# Substitutions in a minibinder for an AAA family ATPase

The target is an AAA family ATPase from Alphaproteobacteria.

Target sequence: MPEPVRVVITGAPGAGKSALLTELARRGYATVPEAARVILQQAGGMALRERKPQGFAHAMLEADLASHVAAKYSPTIFDRGFADIVGFLRLEGCQVGDEIIRAAKSSRYSGPIFRAPPWRDIYTRDDQRIQSWDEAVASDAAVCAAWREYGYELVDLPLTDIAGRADFLLTMAGG

Starting binder: SKEEIEAKMDEIEAKLKAVAKEVRANGGKVTDENADKLKAILVEFAKSFGFEIHLNPGVIAEYMADDGVDRAEVLKHL

A model of the two together, with the target as the first chain:
Amino acid sequence: MPEPVRVVITGAPGAGKSALLTELARRGYATVPEAARVILQQAGGMALRERKPQGFAHAMLEADLASHVAAKYSPTIFDRGFADIVGFLRLEGCQVGDEIIRAAKSSRYSGPIFRAPPWRDIYTRDDQRIQSWDEAVASDAAVCAAWREYGYELVDLPLTDIAGRADFLLTMAGG
Amino acid sequence: SKEEIEAKMDEIEAKLKAVAKEVRANGGKVTDENADKLKAILVEFAKSFGFEIHLNPGVIAEYMADDGVDRAEVLKHL
């Protein structure tokens, strides 16, 4: 059987990724939740992230490896991916471990990598998002650099409503 | 609570430091007894914080590496 087309949405925090993934899921497309969010919703997830960023990265790696293998449908749309883990570690000032590098090189996403650009008009700070605007811009830059380092080209999502973003993504992904 | 989470993290980290000390005293080699302790700590960590499926030996290996124990040595025993 042919491998599923794996599509990723990366880019800035607070740039409308969650709403877009919710809309794609509502339309019946297979989506994969952000590994970081899943871990942070568990007791001790934030403590792990704060105390041991490289340990947190391994937890994300395990979740993303499992999701990558489990994908069945074309497209399957991932909320971030392996190169985002690389970007996270670089922002934390941590070395990127060999296991993460190997995953980013060998477990590929065959579909487009979409970037949600920093979007001031919708950016907000909340309990789960404590970053300043400057930190959000730096985060976007770090993940974009990591994705390009692993040989991907990024496609910027338009700064339009949720439905328009979903239409754009599906058109570009061949759906 | 946050205080309860921080206290449990401290407890787990102290147990990992104790095992790391044993490993360093044994020339950096992880014994079967060390591995059993690390596996028990991994289970305790996962159950305390709900990381059961996605928490792997890599978390333990990072803690041990910070305390001077080679990652590869830890991982081959977990």

All structures and outcomes here are computed, not measured, with each effect judged by comparing predicted interfaces.

## 1. I5L and E13K

Problem: Binder Ile5 grazes target Ala43, Gly44 and Ala47, while Glu13 forms a salt bridge with target Arg51. What do I5L and E13K do?

Solution: The candidate ranks far worse than the start, with no reliable pose. Lysine probably repels the arginine that glutamate attracts, though Leu5 may contribute.

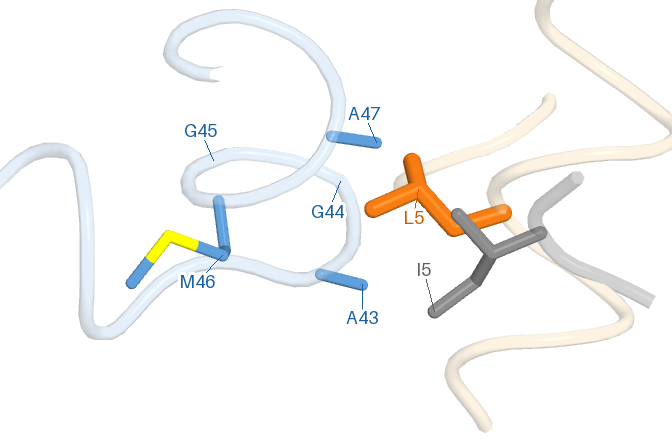
I5L near target Ala43, Gly44 and Ala47, with the old side chain gray, the new one orange and target residues blue. Only one of the repeated predictions is pictured each time, with dashes for its possible hydrogen bonds; the discussion ignores those that don't recur across predictions.

## 2. E62S and R71P

Problem: Binder Glu62 rests against target Gln54 and hydrogen-bonds to His58; binder Arg71 has no lasting target contact. How do E62S and R71P fare?

Solution: The predicted effect is strongly negative, and the binder's placement becomes uncertain. Serine may be too short to reach, and proline may disrupt helix 4.

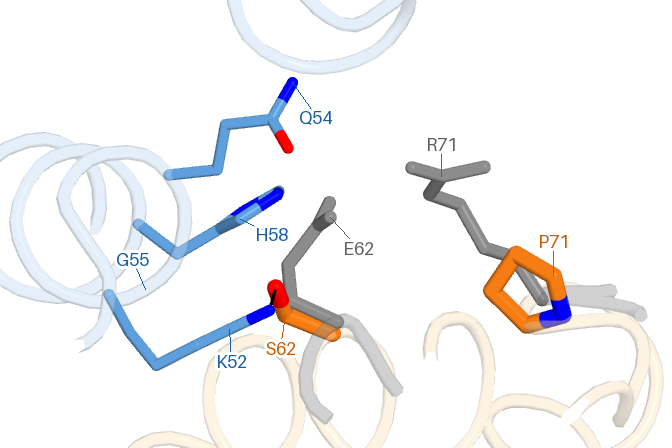
E62S and R71P with target Gln54, Gly55 and His58.

## 3. E13I and F45H

Problem: Binder Glu13 pairs with target Arg51, and binder Phe45 brushes target Leu48. What follows from E13I and F45H?

Solution: This candidate comes out far behind in the prediction, without a dependable pose. Isoleucine cannot form a salt bridge, and the more polar histidine may loosen the binder's own packing.

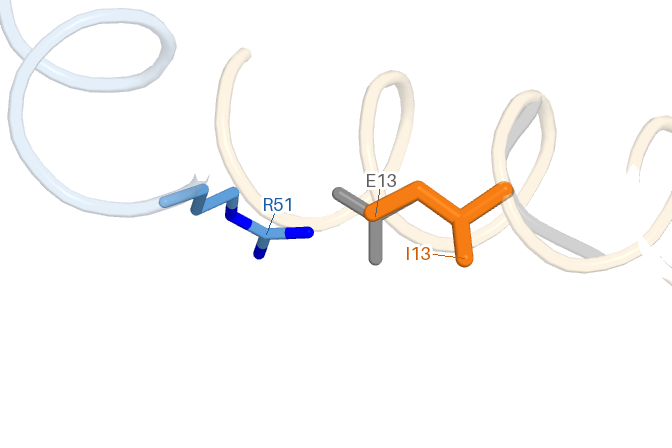
E13I beside target Arg51.

## 4. E62K and R71A

Problem: Binder Glu62 meets target Gln54 and His58, while binder Arg71 makes no steady contact. Where do E62K and R71A rank?

Solution: They are far inferior by the score, and no convincing complex emerges. Reversing the charge near His58 could be responsible, but so could losing the arginine.

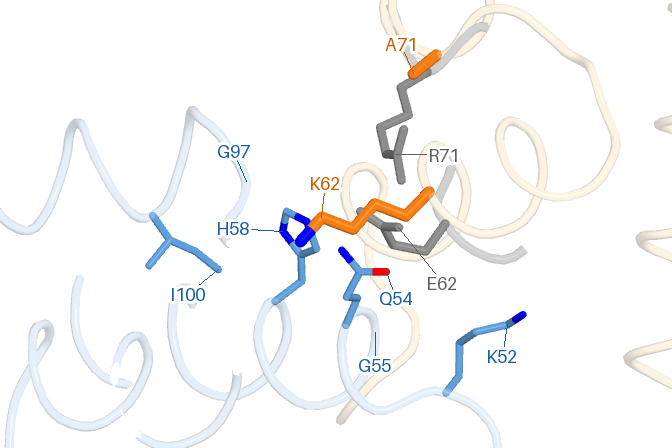
E62K and R71A with target Lys52, Gln54 and His58.

## 5. E13R and D66E

Problem: Binder Glu13 and Asp66 form salt bridges with target Arg51 and Lys52, respectively. What happens with E13R and D66E?

Solution: The candidate is much less likely to bind, by the model, which cannot place it reliably. D66E keeps its charge, so arginine facing arginine is the likelier cause.

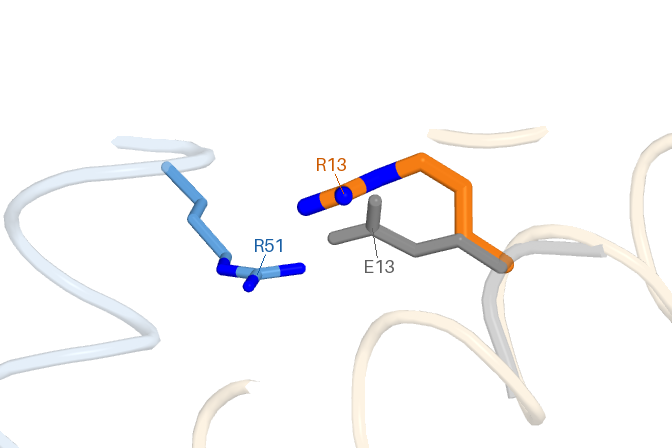
E13R beside target Arg51.

## 6. E13Y and Y63W

Problem: Binder Glu13 pairs with target Arg51, and binder Tyr63 lies against target Lys52. What is the effect of E13Y and Y63W?

Solution: The pair ranks far worse, leaving the pose unresolved. Tryptophan may crowd Lys52, but every Glu13 substitution so far removes the negative charge, suggesting a shared cause.

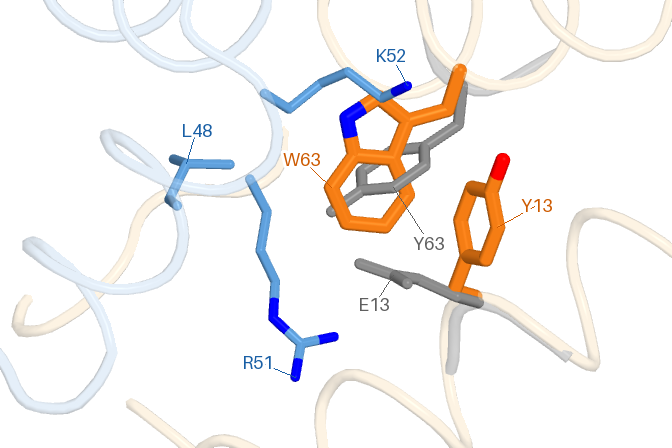
Y63W and E13Y with target Leu48, Arg51 and Lys52.

## 7. A7K and M9Y

Problem: Binder Ala7 has no steady target contact, while Met9 leans on target Ala47 and Arg51. How do A7K and M9Y compare?

Solution: The predicted effect is positive, and both substitutions enter the running best. Tyr9 keeps methionine's contacts, adds target Gly44 and Leu48, and hydrogen-bonds to the Gly44 backbone, which glycine leaves accessible. Binder His54 stops packing against target Ala63. Lys7 makes no lasting contact, so the tyrosine probably explains the gain, although it is not tested alone.

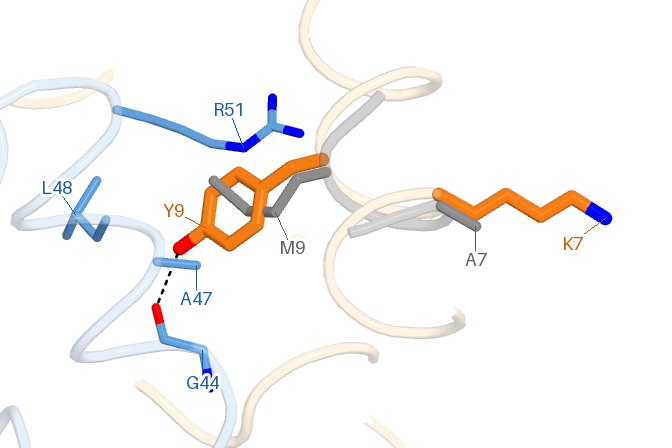
M9Y and A7K with target Gly44, Ala47, Leu48 and Arg51.

## 8. F51M and Y63H

Problem: In the running best, the binder's loop residue Phe51 touches target Gln42, and Tyr63 touches target Lys52. What do F51M and Y63H bring?

Solution: The candidate is far inferior by the score and has no trustworthy pose. Flexible methionine and smaller histidine may cover these surfaces less well than the original rings.

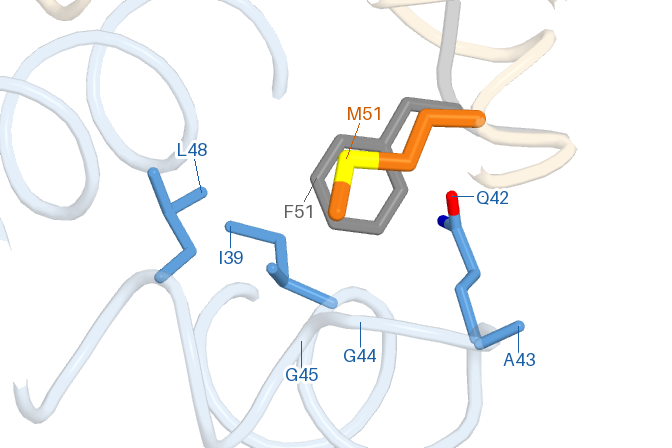
F51M near target Ile39, Gln42 and Leu48.

## 9. Y9K and E62S

Problem: Binder Tyr9 contacts target Gly44, Ala47, Leu48 and Arg51; binder Glu62 contacts target Gln54, Gly55 and His58. What comes of Y9K and E62S?

Solution: The prediction puts them far behind, with no settled pose. Lysine removes the ring and brings positive charge near Arg51, while serine shortens the reach toward His58. Either could account for the drop.

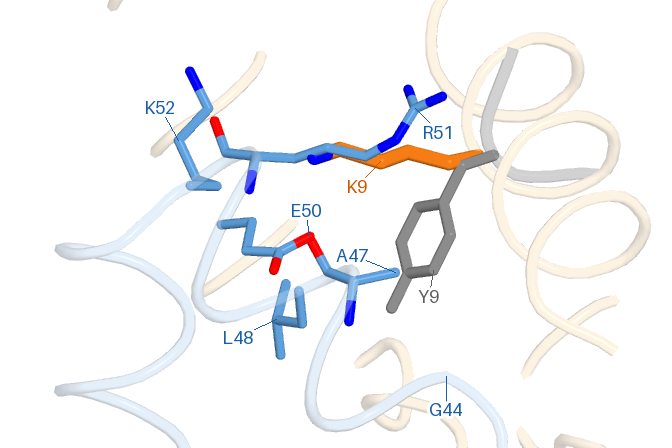
Y9K near target Gly44, Ala47, Leu48 and Arg51.

## 10. V23I and I53K

Problem: Neither Val23 in binder helix 1 nor Ile53 in helix 3 steadily touches the target. How do V23I and I53K rank?

Solution: The candidate ranks far better and becomes the running best. Neither new side chain holds a target contact. Elsewhere, binder Ile5 settles against target Ala43, Phe51 against Ile39, and Phe49 trades its Ala43 contact for a backbone-to-backbone hydrogen bond with Gly44. The substitutions may adjust the binder's own packing, but the contacts do not show how.

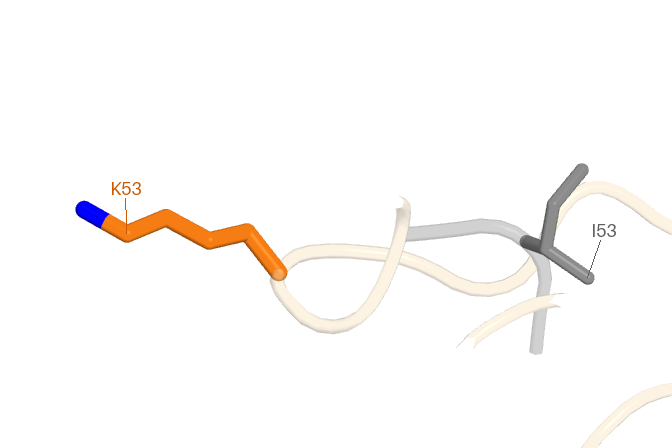
I53K, with no target residue close enough to be drawn.

## 11. H54R and V59N

Problem: Binder His54 only skims target Glu62, and binder Val59 sits against target Gly55. What do H54R and V59N change?

Solution: The predicted effect is strongly negative, and the pose is unreliable. Arginine might have paired with the glutamate, but no such benefit shows. Asparagine, more polar than valine, may suit the close approach to Gly55 poorly.

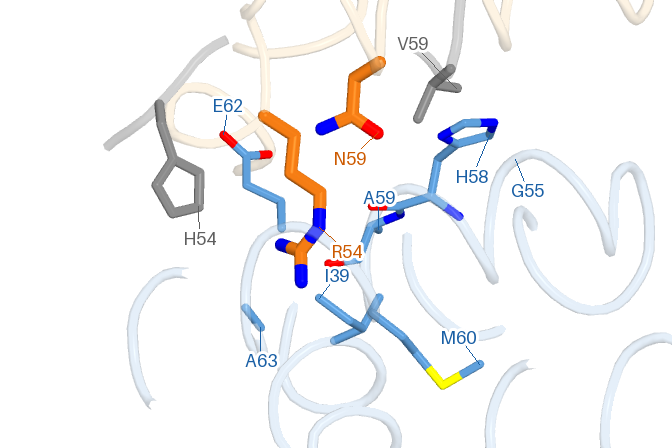
H54R and V59N with target Gly55, His58 and Glu62.

## 12. F49Y and L55V

Problem: Binder Phe49 rests on target Gly44, their backbones hydrogen-bonded, and binder Leu55 lightly touches target Glu62. How do F49Y and L55V fare?

Solution: The candidate is far less likely to bind, by the model. The pose shifts: Tyr49 still touches Gly44 but loses the hydrogen bond, and Val55 has no steady contact. Binder Phe51 leaves target Ile39, and Val59 leaves Gly55. The added hydroxyl or the shorter valine may unseat the binder.

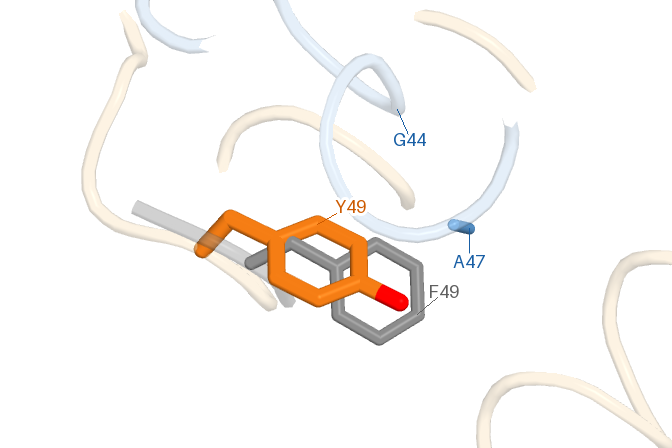
F49Y near target Gly44 and Ala47.

## 13. F51Y and Y63A

Problem: Binder Phe51 now lies against target Ile39 and Gln42, and binder Tyr63 against target Lys52. What results from F51Y and Y63A?

Solution: They rank far worse, with no credible pose. A hydroxyl may fit badly near nonpolar Ile39, and alanine offers Lys52 little surface. The two effects cannot be separated.

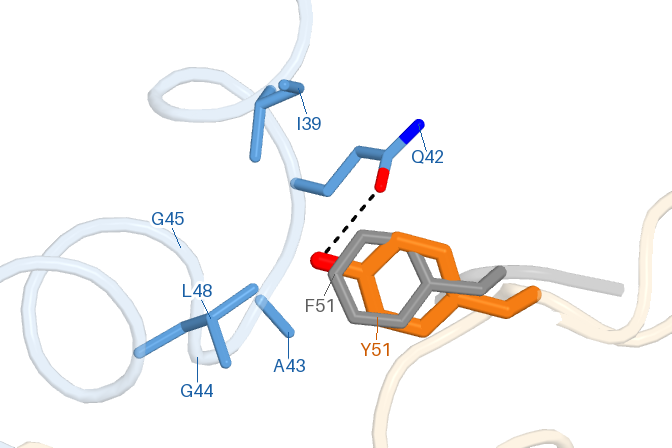
F51Y near target Ile39, Gln42 and Leu48.

## 14. V59T and E62Q

Problem: Binder Val59 touches target Gly55; binder Glu62 touches target Gln54 and Gly55 and hydrogen-bonds to His58. Where do V59T and E62Q land?

Solution: The candidate comes out behind in the prediction. Thr59 adds contact with target Leu48 and a hydrogen bond to the Gly55 backbone, and binder Arg71 gains a salt bridge with target Glu99. Gln62 keeps its packing but loses the His58 hydrogen bond. The lost charge, or the cost of burying threonine's hydroxyl, may outweigh these gains.

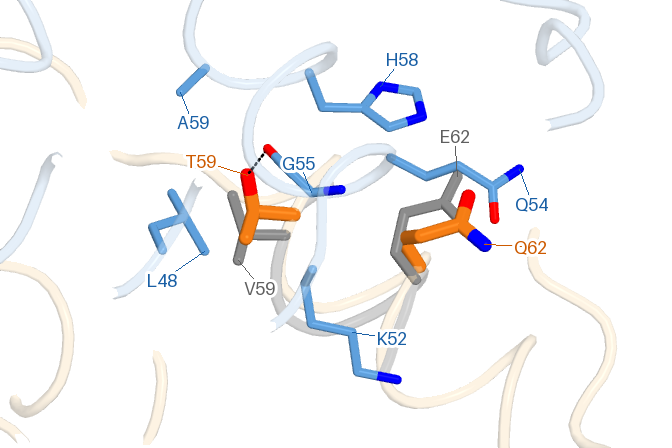
E62Q and V59T with target Leu48, Gly55 and His58.

## 15. D32S and N56V

Problem: Binder Asp32 has no lasting target contact, and Asn56 just grazes target His58, Ala59 and Glu62. What do D32S and N56V do?

Solution: The candidate is superior by the score, and both substitutions are kept. Neither new residue steadily touches the target. Binder Leu55 now packs against target Glu62 and Ala63, and binder Arg71 hydrogen-bonds to target His58 in place of binder Glu62. A small resettling of helix 3 may explain the gain.

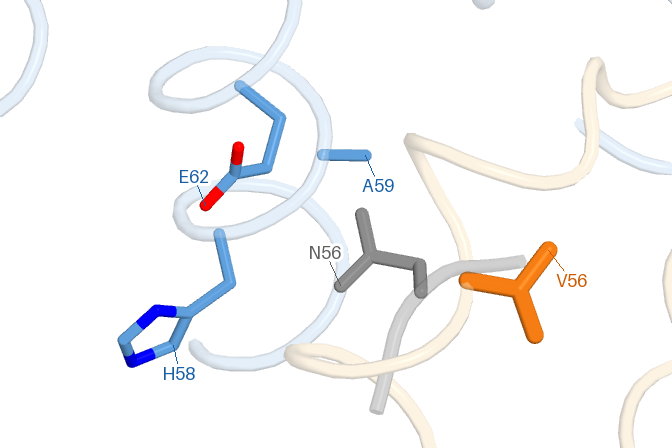
N56V near target His58, Ala59 and Glu62.

## What this target wants from a binder

The best design carries A7K, M9Y, V23I, D32S, I53K and N56V. It ranks far better than the start, with a confidently predicted interface.

Final binder: SKEEIEKKYDEIEAKLKAVAKEIRANGGKVTSENADKLKAILVEFAKSFGFEKHLVPGVIAEYMADDGVDRAEVLKHL

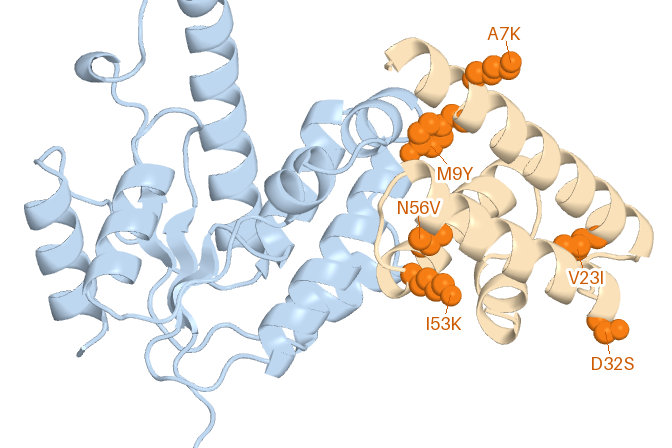
The whole final complex, with the target pale blue, the binder pale orange and side chains that differ from the start as orange spheres.

The predictions favor acidic side chains facing the target's basic ones: binder Glu6, Asp10 and Glu13 at Arg51, and Asp66 at Lys52. They favor aromatic rings along the target's Ile39 to Lys52 stretch, with Tyr9 and Phe49 at Gly44, Phe51 spanning Ile39 to Leu48, and Tyr63 against Lys52.

Further along, the preferred design sets nonpolar Val59 against target Leu48 and Gly55, and Leu55 against target Glu62 and Ala63. Binder Glu62 lies on target Gln54 and Gly55, while Arg71 reaches His58 and Glu99.

The predictions argue against removing the acid at binder position 13 or 62, placing positive charge near target Arg51, making Val59 polar, or replacing Phe49, Phe51 or Tyr63. Since substitutions always come in pairs, each warning is an inference. Positions without direct target contact also deserve attention, as they supply a large predicted gain.